Student: The target is purine nucleoside phosphorylase: MKTKILVSACLMGFKVRYNGQDKPLLADVLTRWQQENRLVIHCPELAAGLSTPRLPAELVGGGGLAALNGSANILESDGTDVSQHYLLAACLALKTAQESGCRLALMTDGSPTCGSLKIYDGTFQGRTQPGMGVATAFLRQHGIEVYADSEISALIARVAELDG

The starting minibinder is: GNAYLLEKLLEAAEAGKMSMDDFIEVYFRYYQDRRRDRRDRDGRDGRDRRRRDREEREESKLFRKAILLFIAKQLQ

Predicted structure:
Amino acid sequence: MKTKILVSACLMGFKVRYNGQDKPLLADVLTRWQQENRLVIHCPELAAGLSTPRLPAELVGGGGLAALNGSANILESDGTDVSQHYLLAACLALKTAQESGCRLALMTDGSPTCGSLKIYDGTFQGRTQPGMGVATAFLRQHGIEVYADSEISALIARVAELDG
Amino acid sequence: GNAYLLEKLLEAAEAGKMSMDDFIEVYFRYYQDRRRDRRDRDGRDGRDRRRRDREEREESKLFRKAILLFIAKQLQ
Repeated sequence: MKTKILVSACLMGFKVRYNGQDKPLLADVLTRWQQENRLVIHCPELAAGLSTPRLPAELVGGGGLAALNGSANILESDGTDVSQHYLLAACLALKTAQESGCRLALMTDGSPTCGSLKIYDGTFQGRTQPGMGVATAFLRQHGIEVYADSEISALIARVAELDG
Repeated sequence: GNAYLLEKLLEAAEAGKMSMDDFIEVYFRYYQDRRRDRRDRDGRDGRDRRRRDREEREESKLFRKAILLFIAKQLQ
């Protein structure tokens, strides 16, 4: 009945980073949606067994769609190729969304896994470019709509549309 | 660590004969076995360590190929 939303786990903790300014619409909405039992909280990277802490990782040679077809890689800052772990993370995100009936996802922007508007550019210099992470790409290829945290107003409107 | 087993995983992925759950289970079991074996053999001479590292690099390439083929089948 109520539309279910896959939410990256770090966004649930990210509400702390907004505390010093304005209690934003995001924090209030996530609290309400959690109380409505519509959130499916998932951390694709932890589900895939990636350690914490770990070296920063960036997509190199293309974005998430390129990684899904093998033409881009995901490298840690020391040059280690960790693509297989991030591809597994994408598979686990899709599995969780499908099993829970999620039509929508709300994901942290900027990461090589979950980015939906931007990703780092693969130079490890703190620069971003338009693009999407490998999990976002995989979810979208399966018809799941993915929103960045900055797009919360659009997501609210979409949830209202789907709930009907 | 068995390259033969990894080649069979690759063949199953190419044939589209694995579910998502089966692939994930095989992947985690294989990687947990590799990590346990590495810890059990720490402290061996450097030739054993270098051989193990070479084997891991080759096996990682086979896993990468298998998961890419699996993903390609999911997208068809």

Tutor: All structures and binding effects here are computed, not measured.

Student: In the first trial, would Y27S, I67L and L68I together count as affinity-maturing?

Tutor: Yes, predicted affinity improves, and this becomes the reference. On binder helix 2, Ser27 loses tyrosine's hydrogen bond to target His85 but still touches target Leu88, which binder Tyr31 now also meets. On helix 3, Leu67 trades target Cys91 for Gln84, and Ile68 adds target Asn69. Both keep their nonpolar contact with target Leu87. The new shapes may fit better, but no single change can take credit.

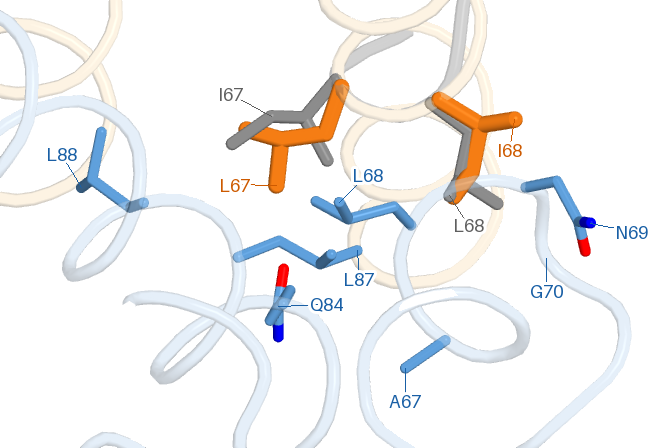
Binder changes L68I and I67L near target Asn69, Gln84, Leu87 and Leu88, with old side chains gray, new ones orange and target residues blue. Only one of the repeated predictions is pictured each time, with dashes for its possible hydrogen bonds; some don't hold up in repeat predictions, and the text doesn't count them.

Student: Should I prioritize R64Y with I71P when choosing binders to make?

Tutor: No, predicted binding falls sharply. In the reference, binder Arg64 forms a salt bridge with target Asp81, and binder Ile71 nestles among target Leu68, Leu87, Cys91 and Phe138. The variant cannot be placed reliably. Tyrosine removes the charge and proline tends to break helices, so either could be responsible.

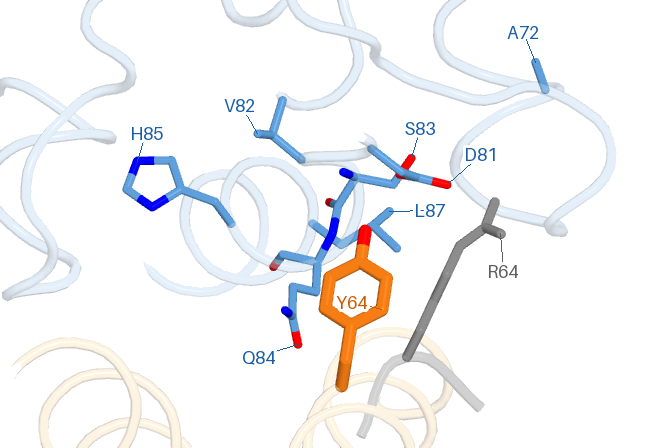
R64Y, overlaid on the reference pose, near target Ala72, Asp81 and Ser83.

Student: Tell me whether Y31N, I68V and I71P leave binding better or worse.

Tutor: Much worse, by prediction, and the binder shifts. Its Asn31 meets target Gln84 and His85 but loses Leu88. Its smaller Val68 only grazes the target, and Pro71 gives up isoleucine's whole hydrophobic cluster. Proline is a suspect again, though never tested alone.

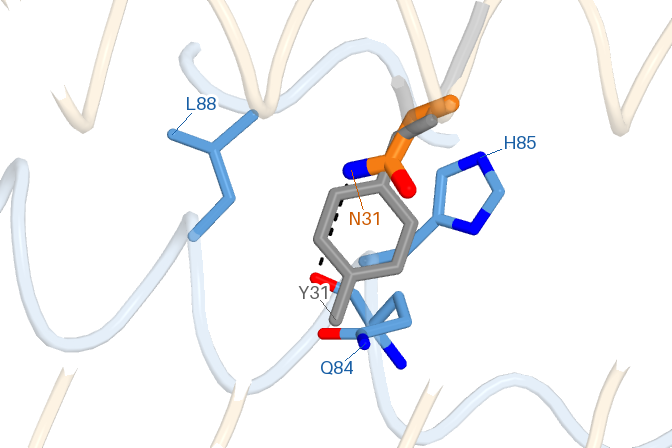
Y31N near target Gln84, His85 and Leu88, with the old binder overlaid on the new pose.

Student: We are deciding what to keep, so should the R35K, L67D and F70Y variant bind worse than the reference?

Tutor: Yes, it should bind far worse, with no dependable pose predicted. Binder Arg35 only brushes target Gly49, while binder Phe70 rests on target Cys91. My main suspect is L67D, which would put a charge against target Leu87 and Leu88, where shedding water is costly.

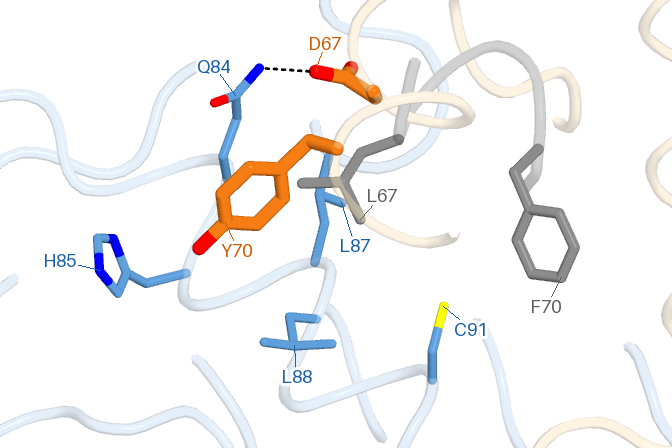
L67D and F70Y near target Leu87, Leu88 and Cys91.

Student: Consider M20R, D21Y and L75V. Do they raise, lower or preserve binding?

Tutor: They lower predicted binding greatly, leaving the pose uncertain. Binder Met20 lies against target Cys91 and Lys95, and binder Asp21 pairs with that lysine. The changes remove the salt bridge and could bring two positive charges together. Valine also shortens the binder's reach toward target Phe138 and Gln141.

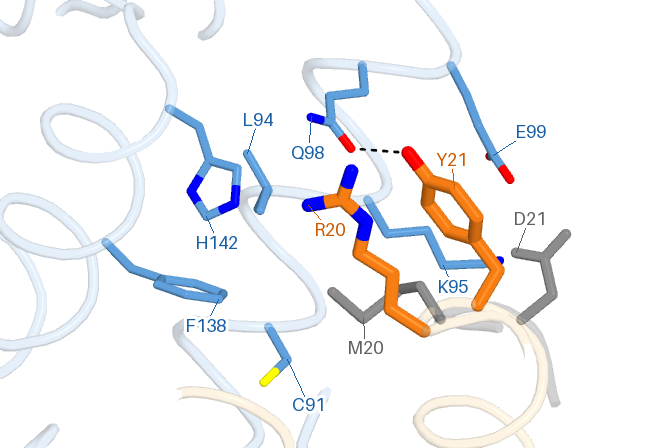
M20R and D21Y near target Cys91, Lys95 and Glu99.

Student: Would R34Y alone be an affinity-maturing change?

Tutor: No, it erodes predicted affinity. Either side chain at this helix 2 position only skims target Gln84. Elsewhere, binder Met20 loses target Cys91 and Lys95, and binder Ser27 loses target Leu88. The local contacts don't explain those losses.

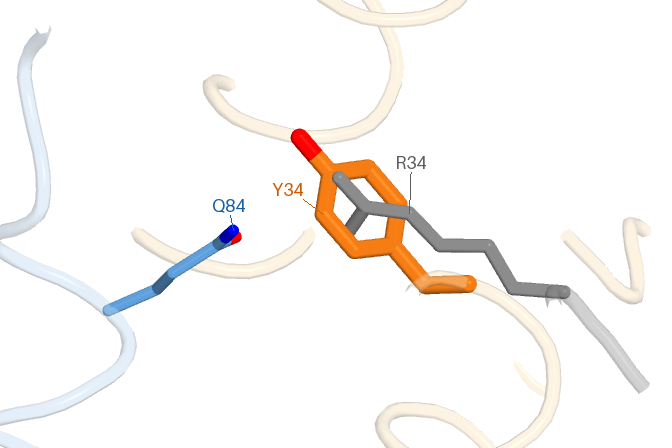
R34Y beside target Gln84.

Student: Should I prioritize I24M, R34Q and F70G?

Tutor: No, expected binding drops steeply, and no trustworthy pose emerges. Binder Ile24 sits against target Leu92 and Lys95, where flexible methionine may fit less well. Glycine removes the ring touching target Cys91 and may loosen helix 3. Binder Arg34 makes little contact, but the previous trial cautions against dismissing it.

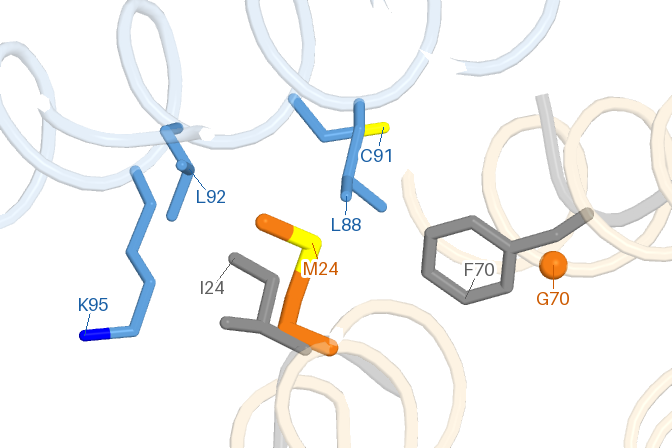
I24M and F70G near target Cys91, Leu92 and Lys95.

Student: Do S27Y, F28N and S60T leave binding better or worse?

Tutor: Far worse in the prediction, with the placement unresolved. Binder Phe28 covers target Ala47, Leu88 and Leu92, a greasy patch ill suited to asparagine. That seems likelier to matter than restoring the original Tyr27, although threonine might also disturb binder Ser60's hydrogen bond to target Gln84.

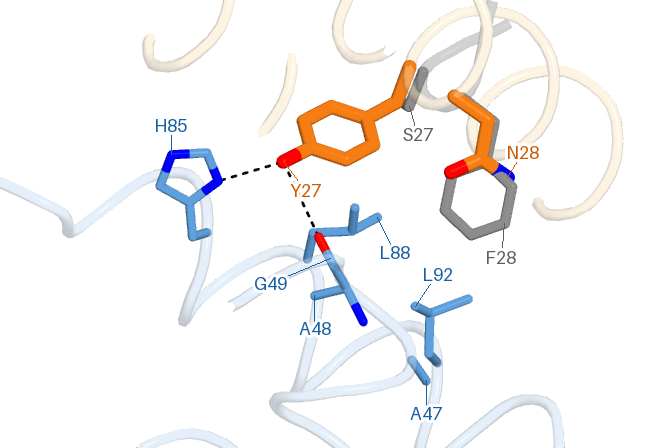
S27Y and F28N near target Ala47, His85, Leu88 and Leu92.

Student: Should the S60R and L75H variant bind worse than the reference?

Tutor: No, it is predicted to bind about the same, so the reference stays. Binder Arg60 leans on target Gln84 in place of serine's hydrogen bond. Binder His75 keeps target Gln141 but loses Phe138, while binder Arg64 gains a hydrogen bond to the backbone of target Gly70. Both changed positions seem to have some latitude.

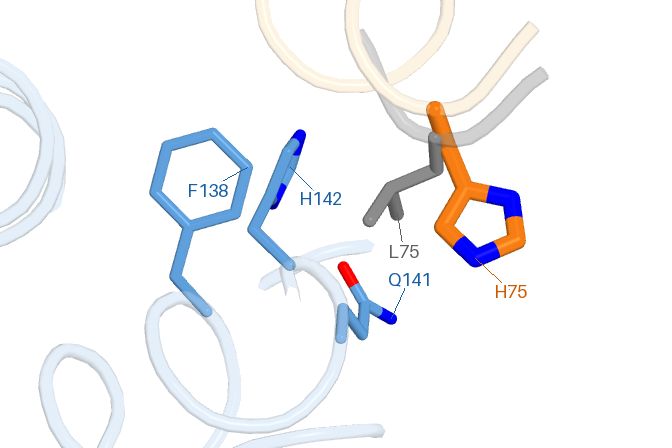
L75H near target Phe138, Gln141 and His142.

Student: Consider Y31M. Does it raise, lower or preserve binding?

Tutor: It raises predicted binding and joins the reference. Binder Tyr31 hydrogen-bonds to target Gln84 and touches Leu88, whereas Met31 settles against target His85. Binder Arg34 now bonds to that glutamine, and binder Arg64 to the backbone of target Gly70. A flexible chain may suit this spot better than a ring, letting neighbors adjust.

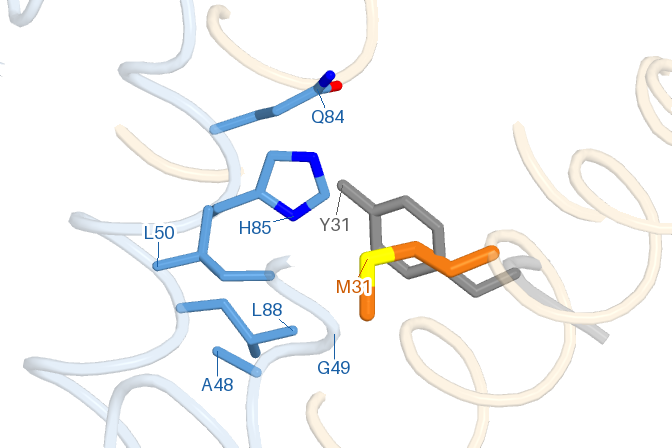
Y31M near target Gln84, His85 and Leu88.

Student: Would I24R, S27L and R64K mature affinity?

Tutor: No, modelled affinity erodes badly, and the new contacts are unknown. Binder Ile24 touches target Cys91, Leu92 and Lys95, so arginine would bring charge to a largely nonpolar spot beside a lysine. Leucine adds bulk by target Leu88. Lysine may not reproduce binder Arg64's hydrogen bonds to target Gly70, Ala72 and Asn73.

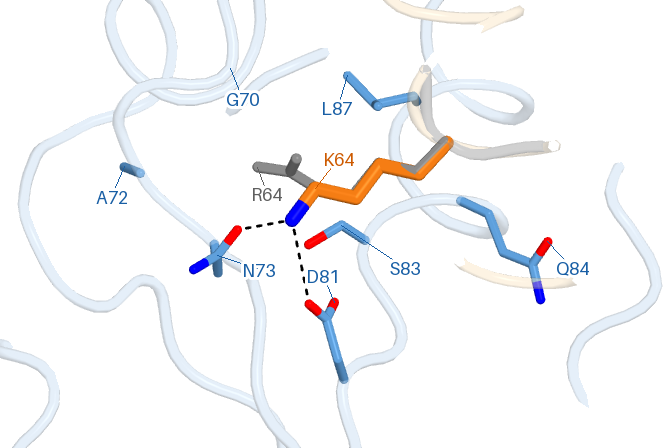
R64K near target Gly70, Ala72, Asn73 and Asp81.

Student: Should I prioritize S60L with A72Q?

Tutor: Yes, predicted binding rises, and both changes enter the reference. On helix 3, Ala72 has no steady contact, but Gln72 hydrogen-bonds to the backbone of target Leu68 and touches Asn69. Binder Leu60 gives up the bond to target Gln84, as does binder Arg34. Binder Arg64 moves its backbone bonds from target Gly70 and Ala72 to Asp81, and binder Phe28 gains target Leu88. Glutamine's reach is a plausible cause, but the trial doesn't isolate it.

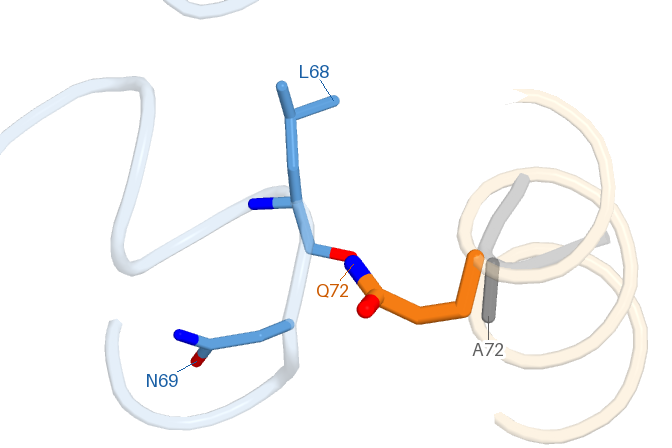
A72Q beside target Leu68 and Asn69.

Student: Tell me whether M20K, L67N and I68Y leave binding better or worse.

Tutor: Far worse, as computed, with no credible arrangement. Binder Met20 contacts target Cys91, Lys95 and Phe138, and binder Leu67 covers target Leu87 and Leu88. Charged or polar replacements probably weaken that packing. Tyrosine may also crowd target Asn69 and Gly70, where binder Ile68 fits.

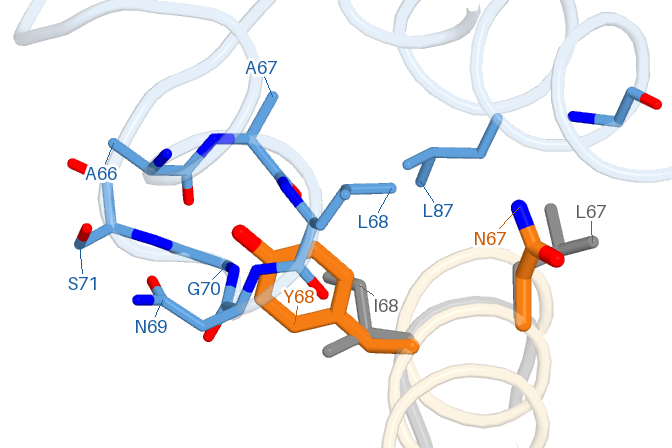
I68Y and L67N, overlaid on the reference pose, near target Asn69, Gly70, Leu87 and Leu88.

Student: Should we expect the M20Q, I24D and Q72F variant to bind worse than the reference?

Tutor: Yes, predicted binding is much worse, and the pose is unclear. Binder Met20 and Ile24 together cover target Leu88, Cys91, Leu92 and Phe138, a surface unlikely to welcome glutamine or aspartate. Phenylalanine's ring also cannot make binder Gln72's hydrogen bond to target Leu68.

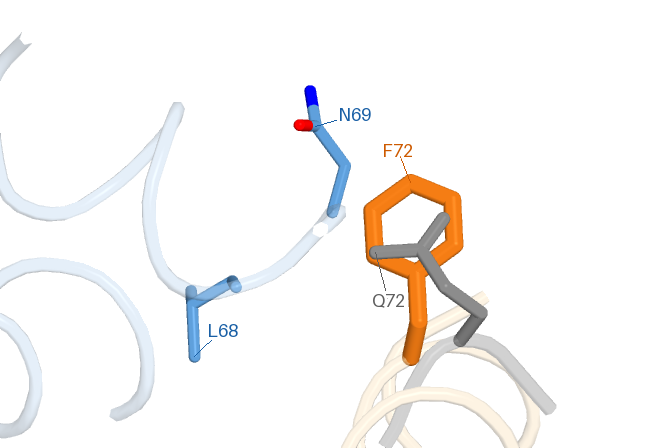
Q72F, overlaid on the reference pose, beside target Leu68 and Asn69.

Student: Consider M31F. Does it raise, lower or preserve binding?

Tutor: It lowers predicted binding. Binder Phe31 keeps target His85 and adds Gln84 and Leu88, but binder Ile24 loses its contact with that leucine. The ring may compete with neighboring packing, which would fit tyrosine also trailing methionine here.

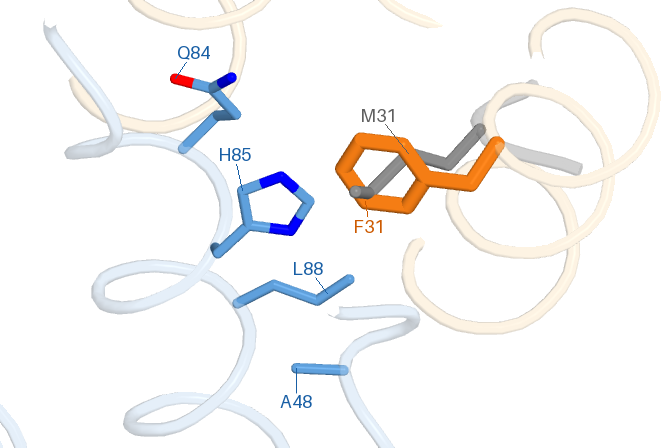
M31F near target Gln84, His85 and Leu88.

Student: Would S27F, F28V and I71L be affinity-maturing?

Tutor: No, computed affinity falls heavily, without a reliable pose. Phenylalanine adds bulk where binder Ser27 meets target Leu88. Valine probably cannot span binder Phe28's patch of target Ala47, Ala48, Leu88 and Leu92. Leucine branches differently from binder Ile71 and may fit less well between target Leu87 and Phe138. These effects cannot be separated.

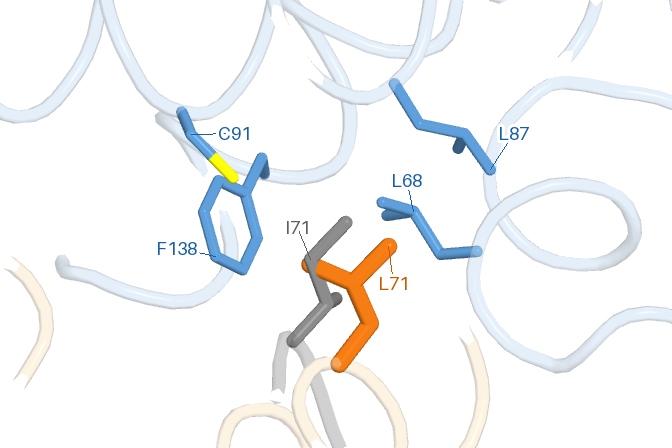
I71L among target Leu68, Leu87, Cys91 and Phe138.

Student: Which design is best overall?

Tutor: The one carrying Y27S, Y31M, S60L, I67L, L68I and A72Q. It has a confidently modelled interface and is predicted to bind far better than the start.

Its sequence is: GNAYLLEKLLEAAEAGKMSMDDFIEVSFRYMQDRRRDRRDRDGRDGRDRRRRDREEREELKLFRKALILFIQKQLQ

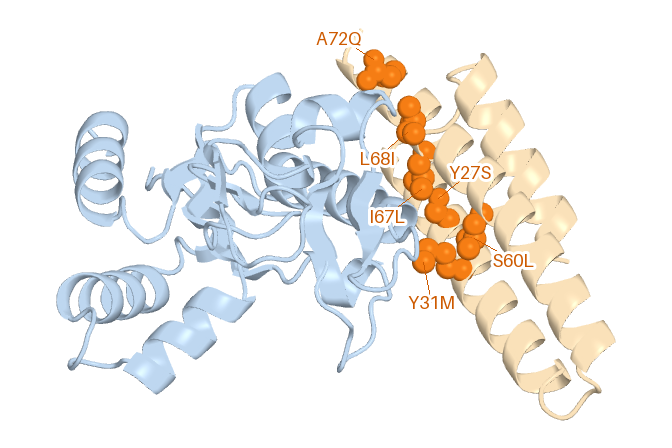
The whole final complex, with the target pale blue, the binder pale orange and side chains that differ from the start as orange spheres.

Student: What does this target want from a binder?

Tutor: The predictions favor a nonpolar face over target Leu87, Leu88, Cys91, Leu92 and Phe138. The binder supplies it through Met20, Ile24 and Phe28 on helix 2, and Leu67, Ile68 and Ile71 on helix 3. Around it, the favored design has polar partners: binder Asp21 for target Lys95, binder Arg64 for target Asp81, and binder Gln72 for the backbone of target Leu68. Small serine suffices at binder position 27, and positions 60 and 75 appear more permissive.

Single changes favor methionine over phenylalanine or tyrosine at binder position 31, and arginine over tyrosine at 34. The combined changes are less conclusive about individual positions, but they argue against charged or polar residues in the nonpolar face, shrinking Phe28, and putting proline or glycine in helix 3.